The surface this nanobody covers is a patch of strands and neighbouring loops, where aromatic rings lie among polar and charged side chains. It belongs to the target, a DUF1905 domain-containing protein from an Acidimicrobiia bacterium. Nothing here was measured: the structures and the effects on binding are all computational predictions.

Target sequence: MTDRDGGAGYSFSGRLFQTETEAAWVFVGLPAEAADEIAEATTPGRGFGSIRVTARIGSTEWQTSLFPSREFGTYLLPIKRAVRERERIDTGESADVWICLIEQ

Starting nanobody: QVQLVESGGGLVQAGGSLRLSCAASGSSSSITGGGWYRQAPGKQREVVATSILAGPPKYADSVKGRFTISRDNDKNTVDLQMNNLKPEDTADYYCRALLWEDGDYDYDYWGQGTQVTVSS

Predicted complex (target, then binder):
Amino acid sequence: MTDRDGGAGYSFSGRLFQTETEAAWVFVGLPAEAADEIAEATTPGRGFGSIRVTARIGSTEWQTSLFPSREFGTYLLPIKRAVRERERIDTGESADVWICLIEQ
Amino acid sequence: QVQLVESGGGLVQAGGSLRLSCAASGSSSSITGGGWYRQAPGKQREVVATSILAGPPKYADSVKGRFTISRDNDKNTVDLQMNNLKPEDTADYYCRALLWEDGDYDYDYWGQGTQVTVSS
Repeated sequence: MTDRDGGAGYSFSGRLFQTETEAAWVFVGLPAEAADEIAEATTPGRGFGSIRVTARIGSTEWQTSLFPSREFGTYLLPIKRAVRERERIDTGESADVWICLIEQ
Repeated sequence: QVQLVESGGGLVQAGGSLRLSCAASGSSSSITGGGWYRQAPGKQREVVATSILAGPPKYADSVKGRFTISRDNDKNTVDLQMNNLKPEDTADYYCRALLWEDGDYDYDYWGQGTQVTVSS
């Protein structure tokens, strides 16, 4: 995909981690610059503040949401088990991630 | 068909407690966000409490210290513990939940509401 009207793609590397309160979930945090741009590009308050995105790691592309986190000071992207299994990554490892905003 | 099923409303004297519960039925989806809202007669619906994935709960100023929201991902519930109730808490209470299946879009659902009446 190339540029879509109002859409933006962001690439970054992030470490997969779990939080104490959401131990069933594995996340990667967005870099501050990408989080700031996404916050400016989206309407506040939609879906408890979650932002719908397409995400890609390696050869696997899927749709999901970013979740705002005051504790981590950024958006967190959940990496579902099926993606982790397909790409053979797990907690503690780093992944190269691409995300793109989709219609909210 | 996914439905949010609310329970726990009713009549209580001021100073009392109630626990509202909201369960997602007909779905294997995880609740990634949940909230309780209320609407008193003649007023706009307002947020009471919200809890989203990986973040601390948020509360309206009028209920801080008295109400506690919780999510249980294993039971797929969003609960609101209401303590030290006041007549001003009288309203219809509505559950809102964000349901998400692994990698699918999150979907926003509302319950039908449950009435809470706090008598003086």

Residues are numbered sequentially along each chain, not by an antibody scheme. At the start, the binder's CDR1 and CDR2 loops lie against target W25, F27, F48 and F67, and its framework residue R71 pairs with target E22. CDR3 runs from target F48 across S50, R52 and S65 to K80. Every swap is in the binder, and each mutant is compared with the baseline, the best design so far, which it replaces only if it fares better.

What happens when G35→R in CDR1 and L98→E in CDR3 introduce two charges?

Result: The pair is predicted to be damaging. In the baseline, G35 only grazes target F48, while L98 rests against target G47 and F48. The mutant has no reliable pose, so its contacts are unknown. Either charge might be awkward beside a phenylalanine ring, but the two effects cannot be separated.

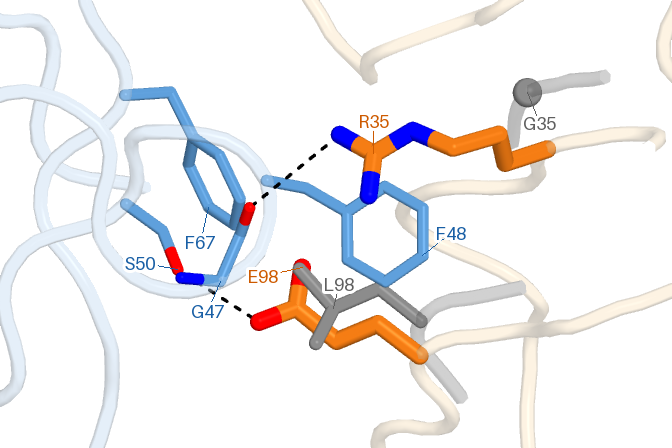
G35→R and L98→E near target G47, F48, S50 and F67, with old side chains in gray, new ones in orange and target residues in blue. Here and below, any dashes link polar atoms that lie close in one sampled model; a bond that most other predictions lack is treated as absent in the text.

How does D106→V, from acidic to hydrophobic, affect CDR3?

Result: A large predicted loss follows. D106 forms hydrogen bonds with target S50 and S65, and holds target R52 through a salt bridge and a backbone hydrogen bond. Valine's side chain can make none of these polar interactions, which may be why the mutant cannot be placed with confidence.

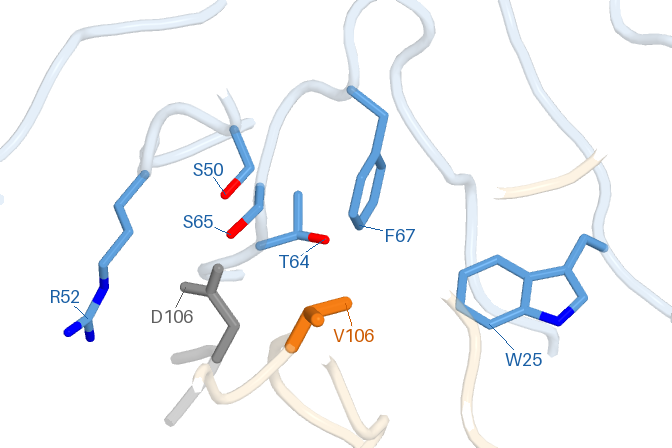
D106→V near target S50, R52, T64 and S65.

What if CDR3 takes W100→E and D104→A together?

Result: This is predicted to be advantageous, and both swaps enter the baseline. W100 lay against target T64, whereas E100 reaches target K80 and forms a salt bridge. Position 104 stays peripheral, brushing target Q63 before the swap and Q63 and K80 afterwards. An acid facing a lysine is a plausible source of the gain, though this mutant alone cannot assign the credit.

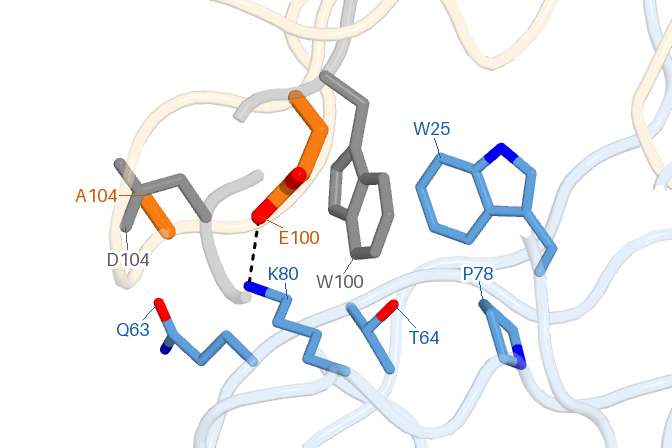
W100→E and D104→A near target W25, Q63, T64 and K80.

What does an aromatic ring do in CDR2, with I52→Y?

Result: The swap is predicted to be very damaging. I52 nestles against target F48, F67 and P68, and with tyrosine no dependable pose emerges. The space among those rings probably suits a compact aliphatic group better than a long, rigid phenol.

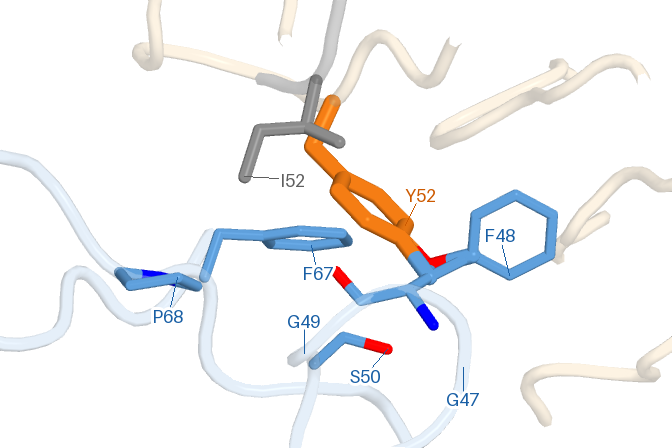
I52→Y near target F48, G49, F67 and P68.

How does the design respond to L98→Q, which puts a neutral amide in CDR3?

Result: It shows a predicted gain, and Q98 is carried forward. Glutamine keeps leucine's contact with target F48 and adds a hydrogen bond to target S50. It seems to suit this border between nonpolar and polar surface, with its stem on the ring and its amide at the serine. Elsewhere, the backbone of binder A54 regains a hydrogen bond to target E22, while binder I52 leaves target P68 and binder Y105 leaves target Q63 and I102.

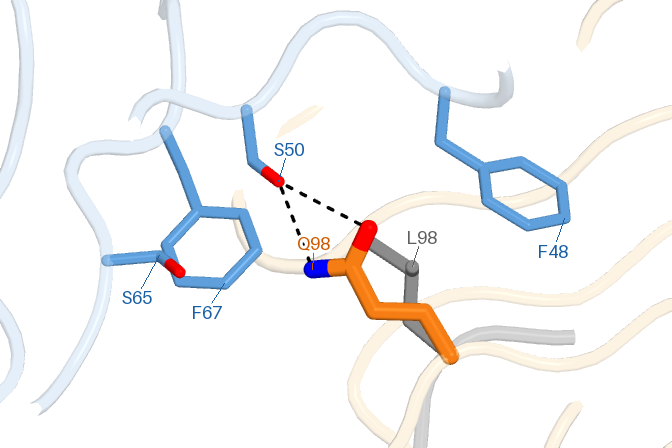
L98→Q near target F48, S50, S65 and F67.

And if the same position becomes positively charged, with Q98→R?

Result: Here there is a predicted loss. Arginine retains the contact with target F48 and the hydrogen bond to S50, and also touches target G47. However, it brings its charge close to target R52, and repulsion between the two arginines probably outweighs the extra packing.

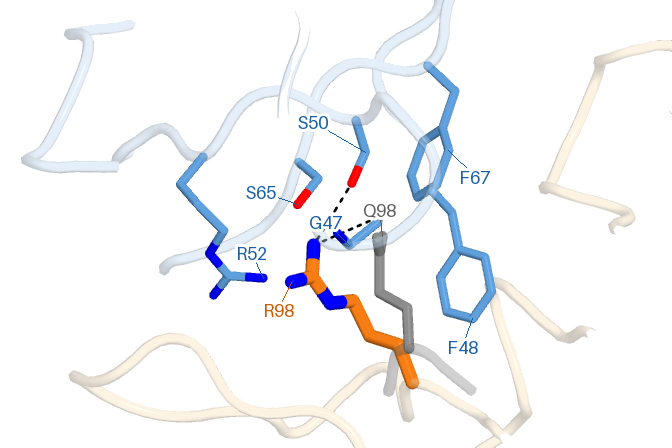
Q98→R near target G47, F48, S50 and R52.

What comes of two methionines in CDR2, I52→M and L53→M?

Result: Together they are predicted to be damaging. M52 keeps target F48 and F67 and extends to G49 and P68. M53 keeps target E22, W25, F27 and F67 but loses leucine's contact with P78. Binder E100 and Y105 also gain interactions, so the contacts do not readily explain the loss. Flexible methionines may fit less snugly than branched side chains, but neither swap is isolated.

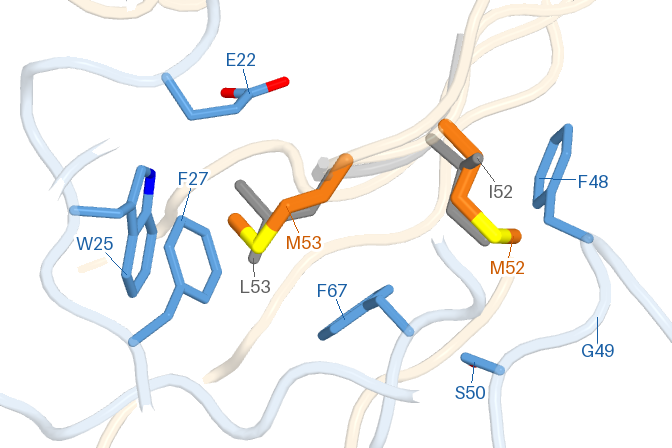
I52→M and L53→M near target E22, W25, F27, F48 and F67.

How does T50→Y, another CDR2 swap, fare?

Result: The predicted loss is large. The small T50 sits against target F48, and the tyrosine mutant yields no trustworthy pose. Two rings can stack well when there is room, but here tyrosine may occupy space that the target's phenylalanine needs.

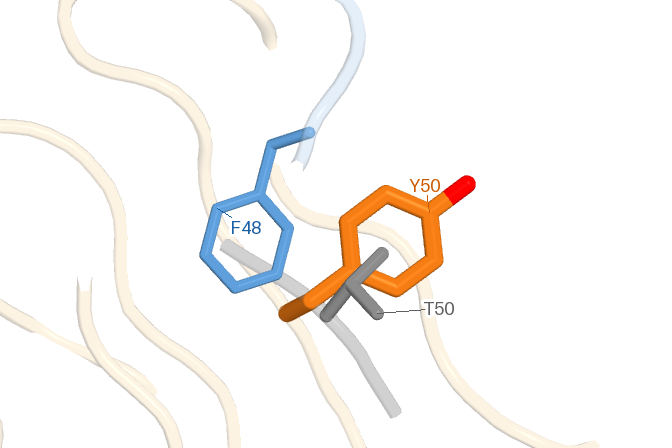
T50→Y beside target F48.

What about T32→I in CDR1, which keeps the branched shape and removes the hydroxyl?

Result: It is predicted to be strongly damaging. Isoleucine touches target W25 and F67 just as threonine does, and binder Q98 even gains a hydrogen bond to target S65. These contacts leave the loss unexplained, although threonine's smaller size or its hydroxyl could matter to the loop.

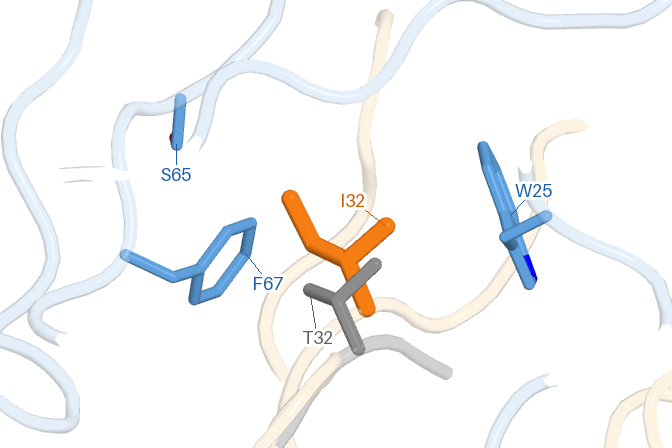
T32→I near target W25, S65 and F67.

What follows when G35→F gives this CDR1 position an aromatic side chain?

Result: This brings a large predicted loss. Phenylalanine does press against target F48, which glycine hardly reaches, but a new contact need not mean a better fit. Both mutants with bulk at position 35 fare worse, suggesting that the space glycine leaves, or its backbone freedom, is useful.

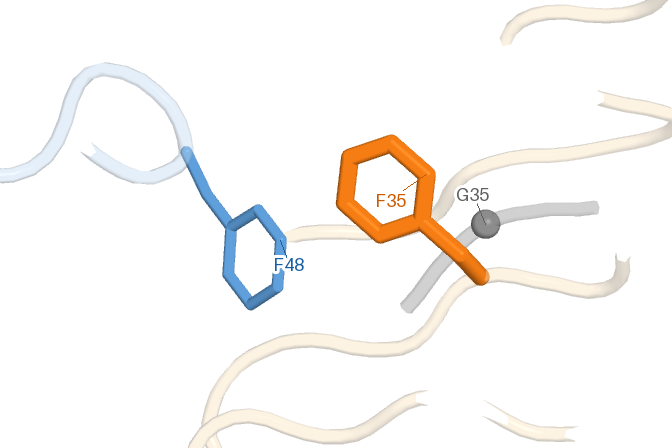
G35→F beside target F48.

How do L53→Q in CDR2 and Y107→P in CDR3 work in combination?

Result: They are predicted to be highly damaging. L53 fits among target E22, W25, F27, F67 and P78, and Y107 leans on target R52. The mutant's pose is too uncertain to read. Glutamine would put an amide in a largely hydrophobic pocket, while proline would remove an aromatic ring and constrain the backbone, so either could be responsible.

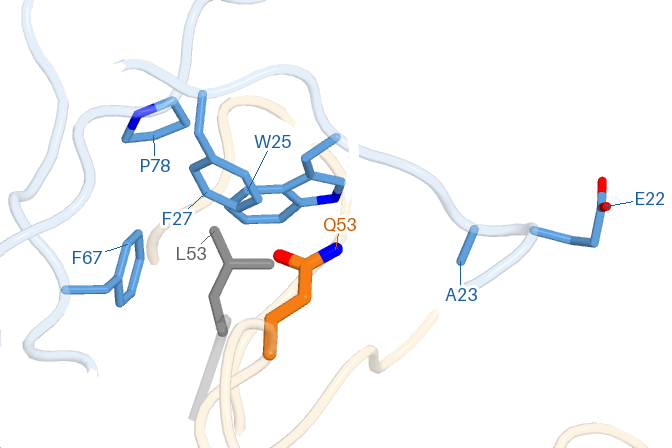
L53→Q near target E22, W25, F27, F67 and P78.

What is the effect of Y105→K, from aromatic to basic, in CDR3?

Result: The swap is predicted to be advantageous, and K105 joins the baseline. By this stage Y105 only skims target R52, and lysine makes no lasting contact with the target, so no direct interaction accounts for the gain. Lysine may simply be more comfortable in solvent, or favor a different shape of the loop.

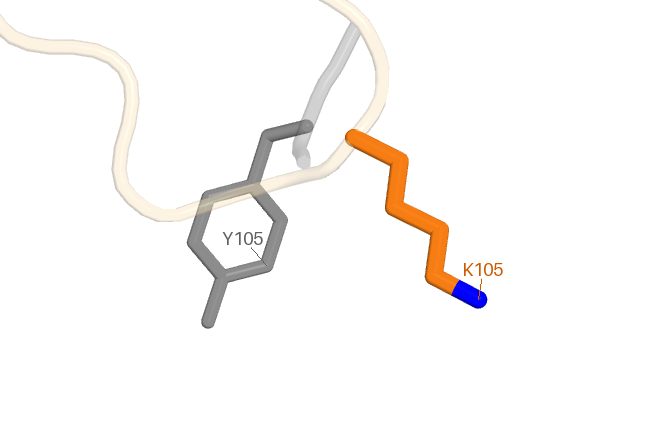
Y105→K, with no target residue close enough to be drawn.

What happens when L53→V shortens this CDR2 side chain by one carbon?

Result: The outcome is a large predicted loss. Valine still meets target W25, F27 and F67 but no longer reaches E22 or P78. Binder A54 loses its backbone hydrogen bond to target E22 and settles against F67 and L76, while binder I52 picks up target P68. The loop appears to shift around a pocket that valine cannot fill.

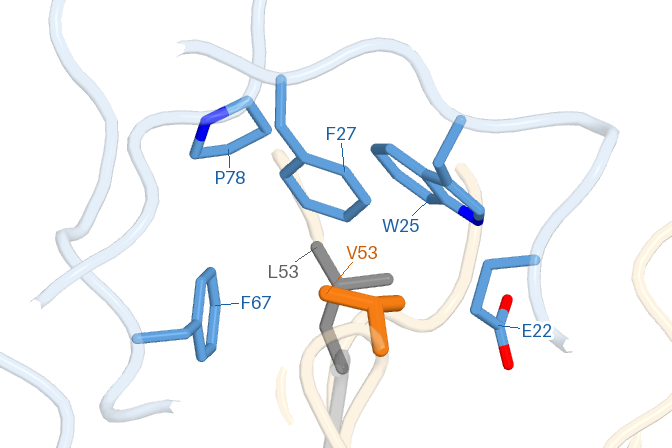
L53→V near target E22, W25, F27, F67 and P78.

How does CDR3 take the pair L99→I and D102→S?

Result: These swaps are predicted to be damaging. Neither leucine nor isoleucine at position 99 holds on to the target, and serine at 102 gives up only aspartate's glancing contact with target Q63. So little changes at the interface that the cause is unclear, and could lie in the loop's shape or charge.

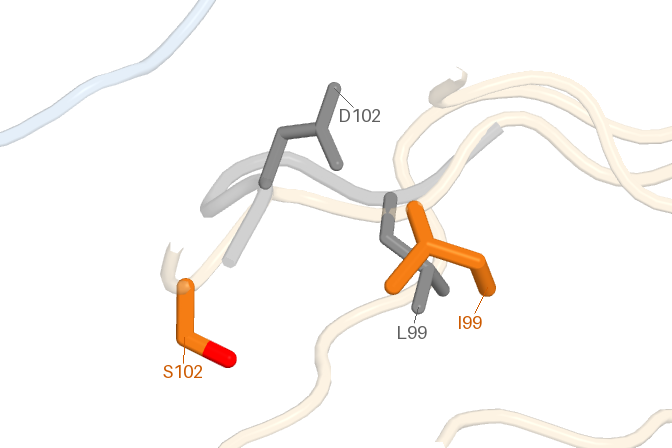
L99→I and D102→S, with the old binder laid onto the new pose and no target residue close enough to be drawn.

What if E100→W restores the original residue at this CDR3 position?

Result: The reversal gives a predicted loss. In this baseline, E100 lies against target W25 and K80 and forms a hydrogen bond with target T64, whereas tryptophan only rests on T64. Because A104 stays in place, this mutant isolates position 100 and supports glutamate's part in the earlier gain. An acid able to accept hydrogen bonds seems to suit the threonine and lysine better than a bulky ring does.

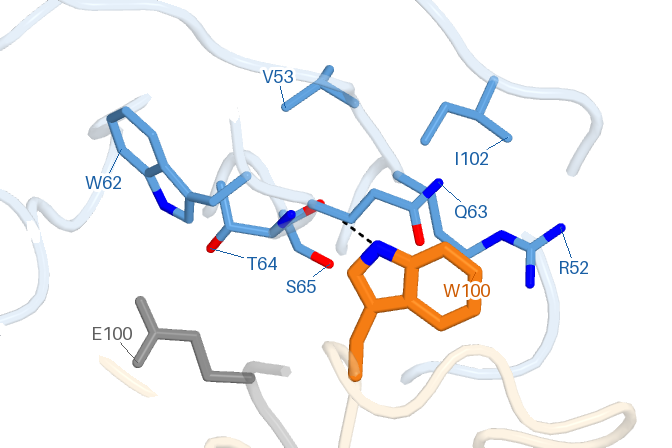
E100→W near target W62, Q63, T64 and S65.

How does D106→V fare in the present baseline, accompanied by K58→E in CDR2?

Result: The combination is predicted to be very damaging. Position 58 has no stable target contact as either lysine or glutamate. D106 by now has none either, so broken bonds to the target cannot explain this loss. V106 touches target R52, and binder E100 comes away from target K80. Both mutants carrying V106 fare much worse, perhaps because aspartate helps organize CDR3, although K58→E may contribute here.

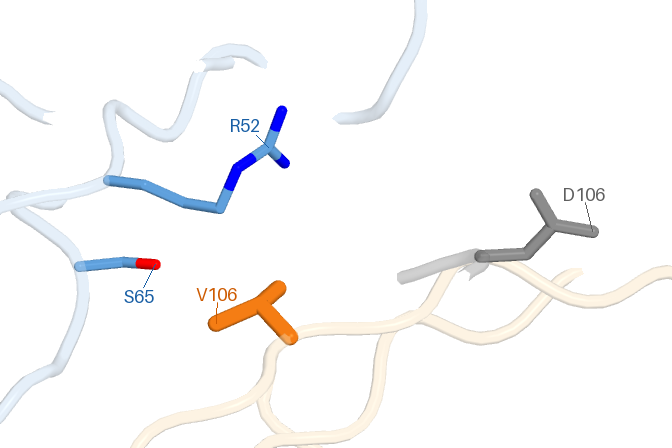
D106→V near target R52 and S65, with the old binder laid onto the new pose.

What does L53→A do, leaving just a methyl group at this CDR2 position?

Result: It produces a large predicted loss, with no convincing pose. Alanine is too short to span target E22, W25, F27, F67 and P78 as leucine does. As with valine, the likely problem is an underfilled pocket.

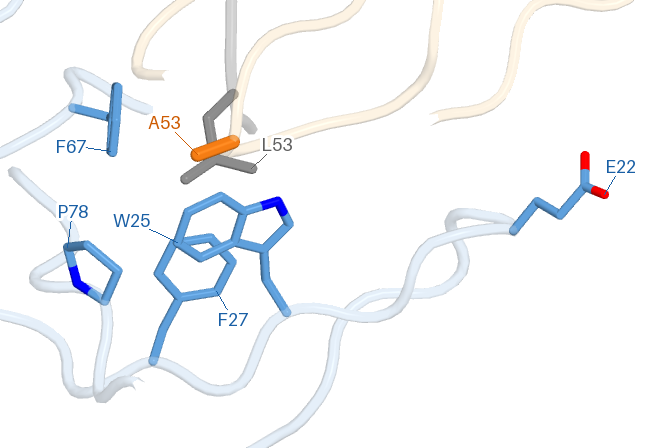
L53→A near target E22, W25, F27, F67 and P78.

What happens when CDR2 receives both T50→I and L53→R?

Result: This mutant is predicted to be severely damaging, and its position on the target is unresolved. Isoleucine adds bulk where T50 meets target F48. Arginine could in principle pair with target E22, but it would also bring a charge into leucine's mostly nonpolar pocket. The loss cannot be pinned on either swap.

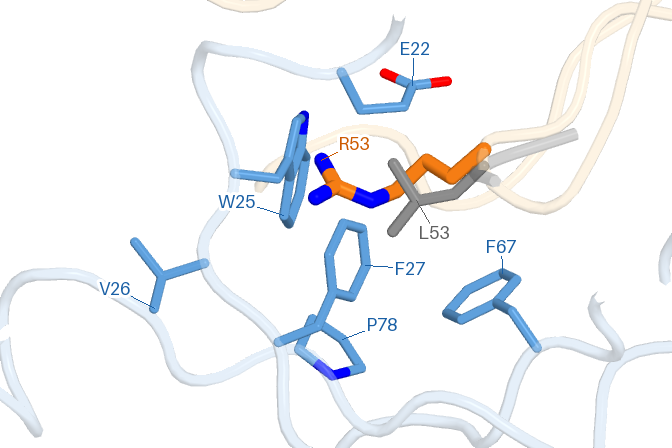
L53→R near target E22, W25, F27, F67 and P78, with the mutant laid onto the baseline's pose.

And what of L53→Y, a larger, aromatic side chain in CDR2?

Result: A large loss is predicted, and the mutant lacks a well-defined pose. Leucine's neighbours include the rings of target W25, F27 and F67, yet adding another ring does not help. Since smaller residues also fare badly, the pocket seems to select for size and shape as well as hydrophobicity.

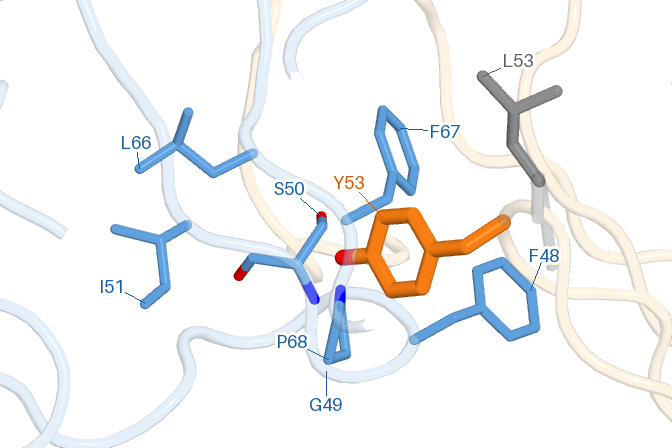
L53→Y near target F48, G49, S50, F67 and P68, with the mutant laid onto the baseline's pose.

The best design overall carries L98→Q, W100→E, D104→A and Y105→K, all in CDR3. It shows a large predicted gain over the start, and its modelled interface is moderately confident.

Final nanobody: QVQLVESGGGLVQAGGSLRLSCAASGSSSSITGGGWYRQAPGKQREVVATSILAGPPKYADSVKGRFTISRDNDKNTVDLQMNNLKPEDTADYYCRAQLEEDGAKDYDYWGQGTQVTVSS

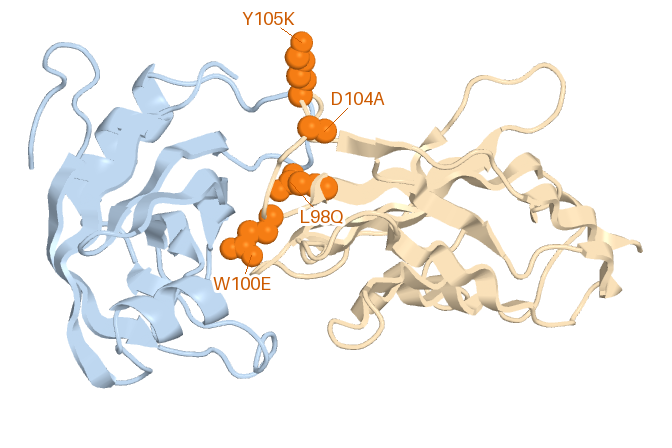
The whole final complex, with the target in pale blue, the binder in pale orange and the side chains that differ from the start as orange spheres.

What, then, does this target want from a binder? The predictions favor a close aliphatic fit against its aromatic rings. Binder L53 fills the pocket formed by target E22, W25, F27, F67 and P78, and every mutant that replaces it fares worse. Binder I52 lies against target F48 and F67, T50 against F48, and T32 against W25 and F67. These positions, along with G35, appear best left at their original size. Around them, binder R71 and the A54 backbone hold target E22, N73 bonds to target W25, and R96 rests on target F48, though none of these was varied.

In CDR3 the predictions favor well-matched polar groups: a neutral amide at 98 to touch target F48 and bond to S50, and glutamate at 100 beside target T64 and K80. In the final model, binder E101 supplies the salt bridge to K80, and Y107 meets target G47 and R52. Lysine is preferred to tyrosine at 105, and aspartate is worth keeping at 106, although neither ends up with a steady target contact. The changes to avoid are added bulk at 32, 35, 50 or 52, a smaller or aromatic residue at 53, a positive charge at 98 near target R52, tryptophan at 100 and valine at 106.